Sequence changes in a minibinder designed against a heavy-metal-associated domain

The target is a heavy-metal-associated domain-containing protein from Burkholderiales.

Target sequence: MPEHTLLIPDLNCDHCVRSVTAALRALDPQAQVQVKLSQRLVQVITEATPAAVALALTAEGYPPQVEKD

Starting binder sequence: NNEEEEEEEEEEENGGKARRLRRLLRRNFPDASDREIRVIARFLYRRVMRLRRRGFSNREIRRRLRRIFRSQSRYLSEEDIRILLRIVRRVFQ

In silico complex, binder last:
């Protein structure tokens, strides 16, 4: 039910889109994933926690950007 | 042996450390799903082992993990980070 929007600076190709989608589906098979490649944004509706989403993407090489670490 | 491929990590039973990671993660994050636990444990295991192969000490590895976790501070609290690092310390000494 909750929606998360993540900026992923390393998202730069269609293959990346498939990898990100697969990682989120491995985390939650019922996740609804929309990738906006031109904006480097991922929108996901999932019951997974924001922490799990962020770590799953980071594990695949696509860490979400947090403004000013 | 020489530099081995990371294929050994595909089977959970070959690395008791991955199982210990999952057990400790579930104890400390009881609301996390089994899939979330498996993803996080795999991330920690693979990252620690990769850094070990590059010759980093356990203390250096934990320092690098802390930086990675803090880069996700929108999603991970300082308490979450402390818990994650404590788990890594216990599993990998």
């Amino acid at each position: 039910m909750p929606e998360h929007t993540l900026l992923i600076p390393d998202l730069n190709c269609d293959h990346c889109v498939r990898s990100v989608t697969a990682a989120l589906r491995a985390l939650d098979p019922q996740a609804q994933v929309q990738v906006k490649l031109s904006q480097r944004l991922v929108q996901v509706i999932t019951e997974a926690t924001p922490a799990a989403v962020a770590l799953a993407l980071t594990a695949e090489g696509y860490p979400p950007q947090v403004e000013k670490d | 042996n020489n530099e081995e491929e990371e294929e050994e990590e595909e089977e959970e039973e070959n690395g008791g450390k991955a199982r210990r990671l999952r057990r400790l993660l579930r104890r400390n994050f009881p609301d996390a799903s089994d899939r979330e636990i498996r993803v996080i444990a795999r991330f920690l295991y693979r990252r620690v082992m990769r850094l070990r192969r590059r010759g980093f000490s356990n203390r250096e590895i934990r320092r690098r993990l802390r930086r990675i976790f803090r880069s996700q501070s929108r999603y991970l609290s300082e308490e979450d980070i402390r818990i994650l690092l404590r788990i890594v310390r216990r599993v990998f000494q």

All structures and binding effects described here are model predictions, not experimental findings.

Round 1 tests Q72L, which is predicted to benefit binding. The starting design has no reliable placement on the target, whereas the new Leu72, in the binder's fourth helix, rests against target Pro64. A nonpolar side chain probably suits the proline ring better than a polar amide does. This variant becomes the incumbent, the design on which further changes are made.

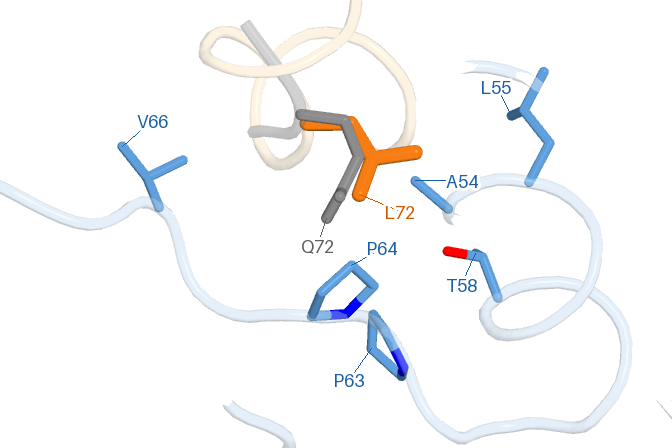
Q72L near target Thr58, Pro63 and Pro64, with the old side chain in gray, the new one in orange and target residues in blue. Only one of the repeated predictions is pictured each time, with dashes for its possible hydrogen bonds; the text follows the consensus of the predictions, so the two can differ.

In round 2, Y75F/L84F renders the binder stickier toward the target in the model. Binder loop residue 75 keeps its contacts with target Leu6, Pro50, Ala54 and Pro64 and adds a backbone-to-backbone hydrogen bond with Ala51. In the binder's fifth helix, Phe84 reaches target Leu55, where Leu84 had no consistent contact. This round cannot apportion the gain, and both changes are carried forward.

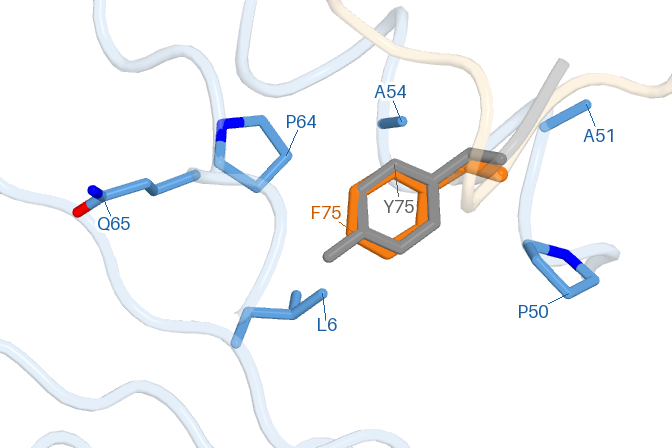
Y75F beside target Leu6, Pro50, Ala51, Ala54 and Pro64.

With E36G/F43I in round 3, the binder is expected to hold the target far less firmly, and it loses its defined pose. Both positions lie in the binder's third helix. In the incumbent, Glu36 lies against target Leu27, Ala48 and Ala52 and hydrogen bonds to the backbone and side chain of Thr49, while Phe43 covers Leu55, Thr58 and Ala59. Glycine removes one side chain and isoleucine shortens the other, so either could be responsible.

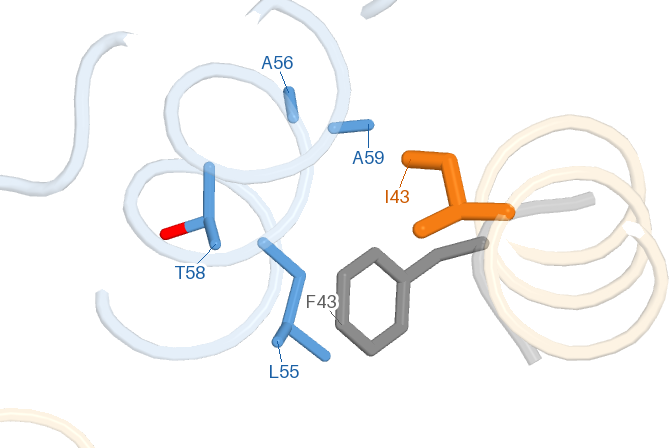
F43I, laid onto the earlier design's pose, with target Leu55, Ala56, Thr58 and Ala59.

The L72Q/F75Y pair of round 4 seems to hurt predicted binding greatly. Binder Gln72 only grazes target Ala54 and Pro64, and Tyr75 retains Pro50 and Ala54 but loses Leu6, Pro64 and the bond to Ala51. A new contact between binder Leu76 and target Leu55 does not compensate. Neither changed residue now sits firmly on Pro64, which may explain the decline.

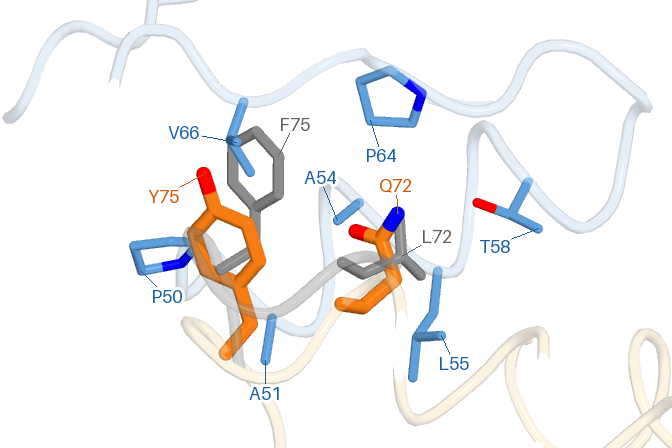
L72Q/F75Y with target Pro50, Ala54, Leu55 and Pro64.

Round 5 introduces F43L/F75Y, which sharply weakens computed affinity. Binder Leu43 still meets target Leu55 and Ala59 but no longer reaches Thr58. Tyr75 keeps the ring's packing partners and rests on target Ala51 instead of hydrogen bonding to it. Elsewhere, binder Leu76 leaves Ala51 and Phe84 leaves Leu55, suggesting a loosening that spreads beyond the changed sites.

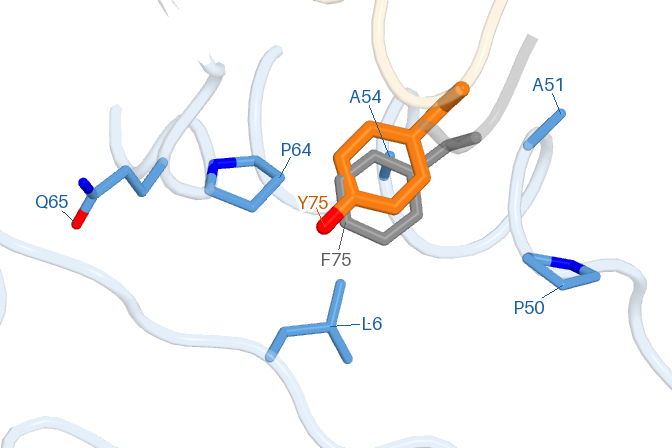
F75Y among target Leu6, Pro50, Ala51, Ala54 and Pro64.

In round 6, E36P is predicted to be very harmful to binding. Binder Pro36 keeps contact with target Leu27 and Ala52 but gives up Ala48 and the hydrogen bonds to Thr49. Proline has no polar side chain to replace the carboxylate and can also distort a helix. Nonpolar contact alone appears insufficient here, and the incumbent keeps Glu36.

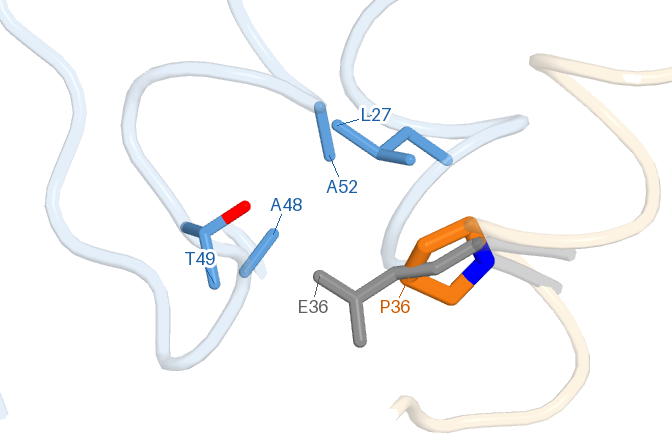
E36P with target Leu27, Ala48, Thr49 and Ala52.

In round 7, R35F makes the modelled binder much less sticky, with no dependable pose. Arg35, in the binder's third helix, hydrogen bonds to the backbone of target Ala26 and lies along Leu27 and Pro29. Arginine combines a flexible nonpolar stem with a tip that donates hydrogen bonds. A phenyl ring offers only nonpolar surface, which probably accounts for the loss.

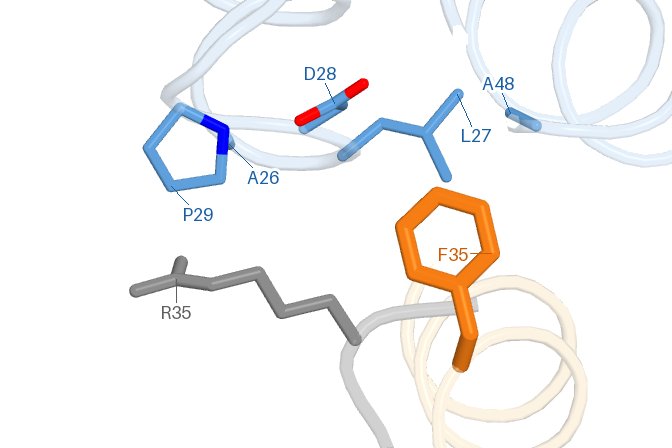
R35F near target Ala26, Leu27 and Pro29.

With F75Y alone in round 8, the binder is predicted to hold the target about as firmly, and the incumbent stays. Binder Tyr75 preserves the packing on target Leu6, Pro50, Ala54 and Pro64, though not the backbone bond to Ala51. Either ring evidently serves. By inference, L84F supplied most of the gain in round 2, and L72Q and F43L drove the losses in rounds 4 and 5, although each may interact with the tyrosine.

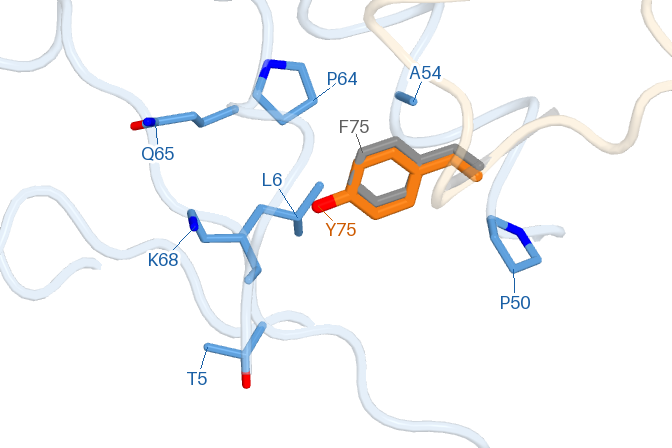
F75Y with target Leu6, Pro50, Ala54, Pro64 and Gln65.

The R35F/F43L combination of round 9 appears to hurt badly in the prediction, leaving the binder's placement uncertain. It removes the arginine that bonds to target Ala26 and shrinks the side chain covering target Leu55, Thr58 and Ala59. Since R35F suffices for such a loss, little is learned about Leu43.

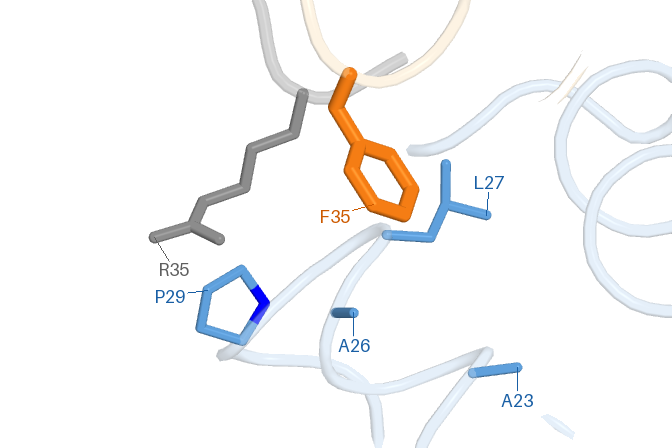
R35F beside target Ala23, Ala26, Leu27 and Pro29.

Round 10 tests E36Y/D80I, which greatly lowers predicted affinity and yields no reliable pose. Binder Asp80, in the fifth helix, only brushes target Ala51, whereas Glu36 is closely engaged with Thr49 and its neighbors. A bulky ring in place of the glutamate is the likelier cause, but the changes are not separated.

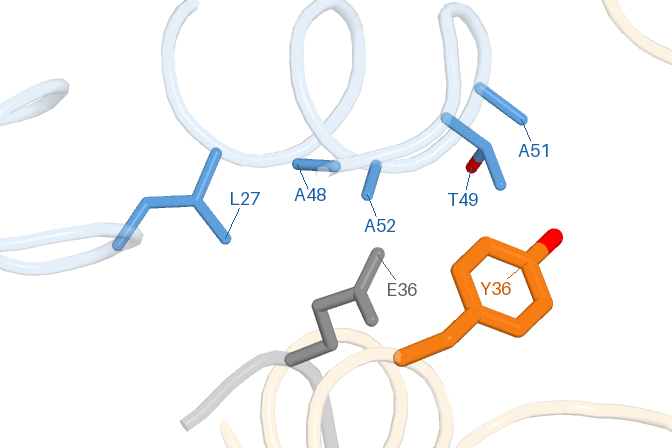
E36Y with target Leu27, Ala48, Thr49 and Ala52.

In round 11, R35W/R38I/R74N/L76K is computed to be severely harmful, and no pose is well supported. In the incumbent, binder Arg38 has no lasting target contact, and loop residue Arg74 only skims target Val66 and Glu67. The other changes strike firmer contacts: tryptophan replaces the arginine bonded to target Ala26, and charged lysine replaces the leucine resting on target Ala51. Both are plausible causes, though neither is isolated.

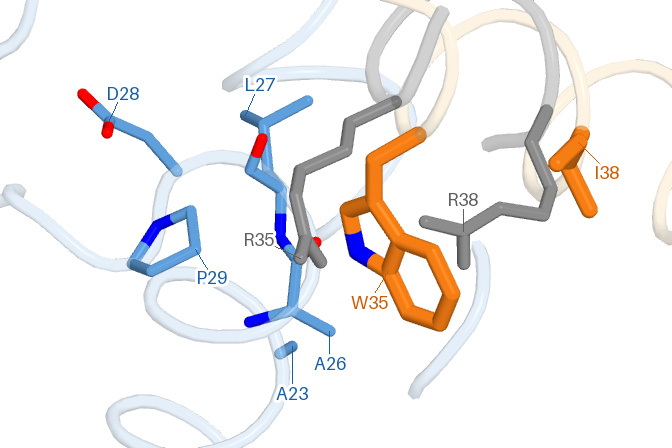
R35W/R38I, laid onto the earlier design's pose, near target Ala26, Leu27 and Pro29.

In round 12, R35L/S71P/L72M/F75R leaves the binder far less sticky in the model, again without a settled pose. Binder Leu35 cannot form a side-chain hydrogen bond to target Ala26. Proline may disturb the binder's fourth helix, where Ser71 lightly touched target Val66, and methionine alters the neighboring contact with Pro64. Arg75 brings a charge to the nonpolar patch around target Leu6 and Pro50. The loss cannot be assigned to any one of these.

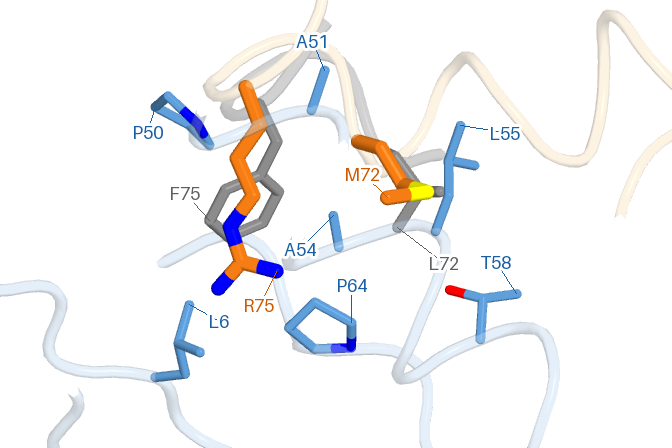
L72M/F75R, laid onto the earlier design's pose, with target Leu6, Pro50, Ala54 and Pro64.

With V39F in round 13, the predicted hold on the target is much weaker and the pose becomes uncertain. Val39, in the binder's third helix, fits against target Leu27 and Ala56. Phenylalanine is also nonpolar, so size is the probable difficulty: the ring may prevent the helix from lying close to the target.

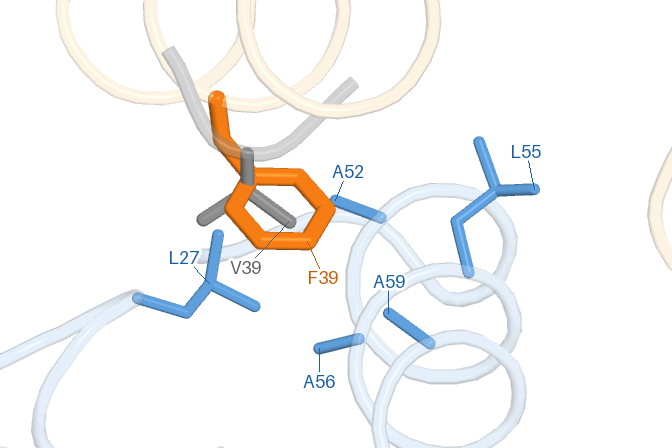
V39F with target Leu27, Ala52, Leu55 and Ala56.

The R74E change of round 14 seems to help predicted binding. Where binder Arg74 made only glancing contact with target Val66 and Glu67, Glu74 packs against Val66 and hydrogen bonds to its backbone. Binder Phe75 extends its contacts to target Gln65 and Val66, while Leu72 loosens from Pro64. A carboxylate can accept a hydrogen bond from an exposed backbone amide, which may draw the loop onto this target strand. The variant becomes the incumbent.

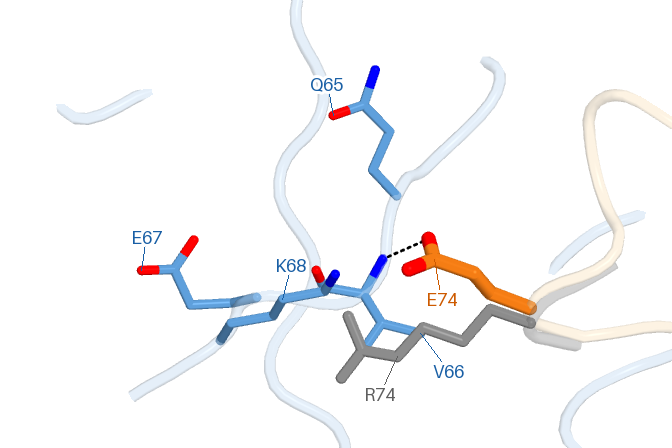
R74E beside target Gln65, Val66, Glu67 and Lys68.

Round 15 applies E36Y/F43Q/L72H/F84E, which strongly reduces expected affinity and leaves no credible pose. Binder Glu36 and its bonds to target Thr49 are again replaced. Phe43 and Phe84, which both rest on target Leu55, become polar or charged, and histidine replaces Leu72, now only loosely in touch with the target. Stripping nonpolar cover from Leu55 is probably costly, but the individual effects are unresolved.

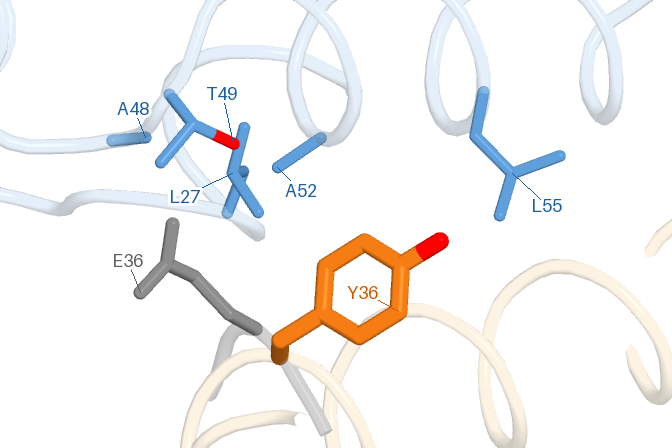
E36Y near target Leu27, Ala48, Thr49, Ala52 and Leu55.

In round 16, R35N/E36W is predicted to do major harm, and the binder has no secure placement. Asparagine can donate a hydrogen bond but may be too short to reach target Ala26 while covering Leu27 and Pro29. Tryptophan puts a large ring where the binder's carboxylate met target Thr49. The result agrees with earlier changes at these positions without distinguishing between them.

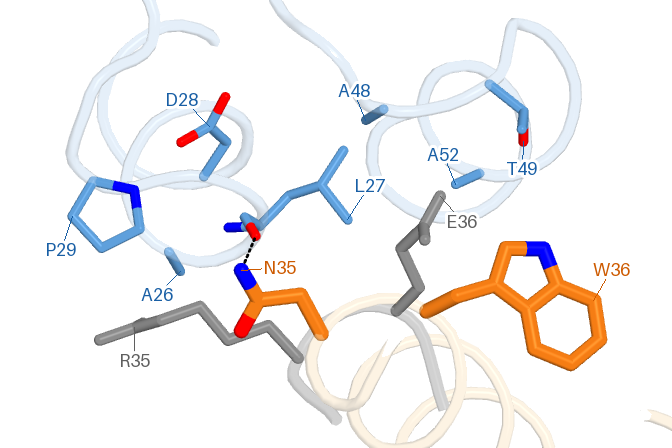
R35N/E36W with target Ala26, Leu27, Pro29, Ala48 and Thr49.

In round 17, L72A/F75R renders the binder much less sticky by prediction, with no trustworthy pose. Binder Leu72 only grazes target Leu55, Thr58, Pro63 and Pro64, whereas Phe75 spans Leu6, Pro50, Ala54, Pro64, Gln65 and Val66. Replacing that ring with a flexible, charged side chain is the more obvious liability, although the shortening at position 72 may contribute.

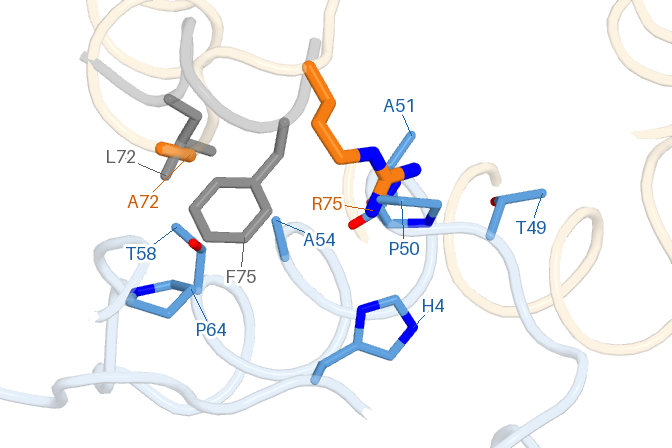
L72A/F75R, laid onto the earlier design's pose, with target Pro50, Ala54, Thr58 and Pro64.

With S33T/V39A/R54Q/F69L in round 18, the binder is expected to hold the target more firmly, and all four changes enter the incumbent. Binder positions 33, in a loop, and 54, in the third helix, have no persistent target contact before or after. Ala39 eases away from target Leu27 and Ala56, and Leu69, in the fourth helix, from Leu55. Meanwhile, binder Leu72 settles on target Thr58 and Leu76 on Leu55, and Glu36 loses its bond to the Thr49 side chain while keeping the one to the backbone. Smaller side chains may let the helices reseat, but the contacts do not clearly explain the gain or single out a change.

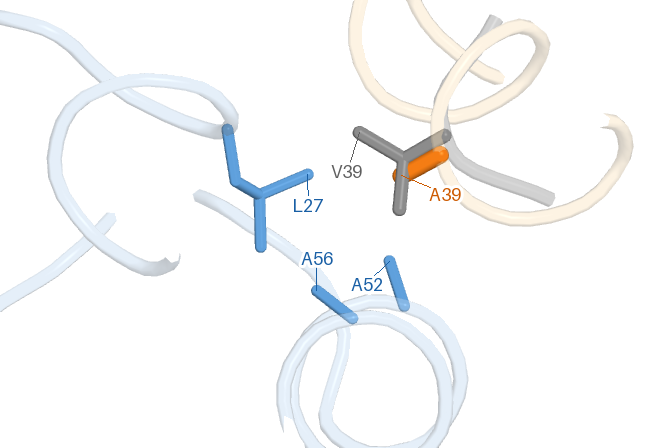
V39A with target Leu27, Ala52 and Ala56.

The R47T/F75I pair of round 19 seems to hurt modelled binding substantially. In the binder's third helix, Thr47 gives up the faint contact that Arg47 made with target Thr58. Ile75 retains target Pro50, Ala54 and Val66 but loses Leu6, Pro64 and Gln65. Binder Glu74 also loses its bond to Val66, and Leu72 shifts from Thr58 to Pro64. Isoleucine probably cannot span the patch as a ring does, though a role for R47T is not excluded.

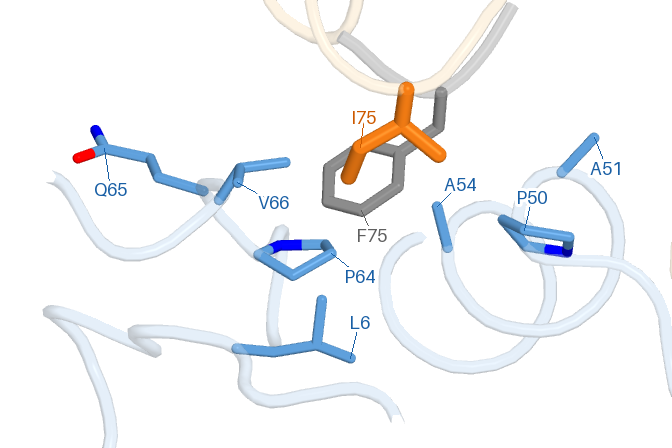
F75I among target Leu6, Pro50, Ala54, Pro64, Gln65 and Val66.

The best design overall comes from round 18 and carries S33T/V39A/R54Q/F69L/Q72L/R74E/Y75F/L84F. It is predicted to bind far better than the starting design, and its interface is modelled with confidence.

Final binder sequence: NNEEEEEEEEEEENGGKARRLRRLLRRNFPDATDREIRAIARFLYRRVMRLRRQGFSNREIRRRLRRILRSLSEFLSEEDIRIFLRIVRRVFQ

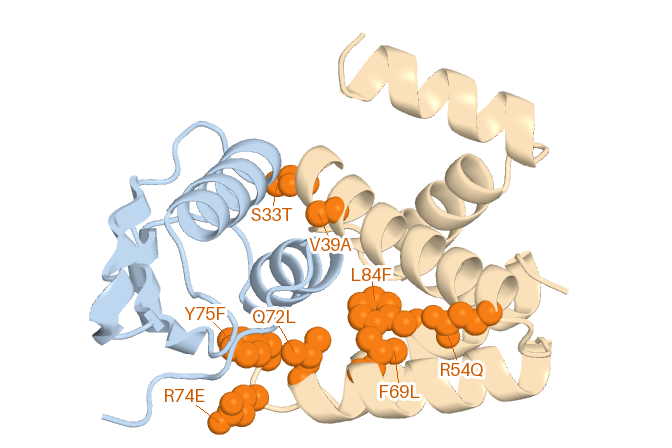
The final complex, with the target in pale blue, the binder in pale orange and side chains that differ from the start as orange spheres.

The predictions favor a nonpolar core with polar contacts at its edges. Target Leu55 is covered by binder Ile40, Phe43, Leu76 and Phe84. Binder position 43 appears to need a large ring that also reaches target Thr58 and Ala59, and leucine is preferred to glutamine at position 72. Binder position 75 favors an aromatic ring, phenylalanine or tyrosine, over the patch formed by target Leu6, Pro50, Ala54 and Pro64.

At the edges, the predictions favor binder side chains that hydrogen bond to the target backbone while packing alongside it: Arg35 to Ala26, Glu36 to Thr49 and Glu74 to Val66. Binder Arg42 also forms a salt bridge with target Glu60, though no round tests it. Position 39 is best kept small, as valine or alanine. The predictions disfavor phenylalanine at binder positions 35 and 39 and proline at 36. On the weaker evidence of combined changes, they also disfavor other replacements of Arg35 or Glu36, nonaromatic residues at 43 and 75, and charges at 76 and 84.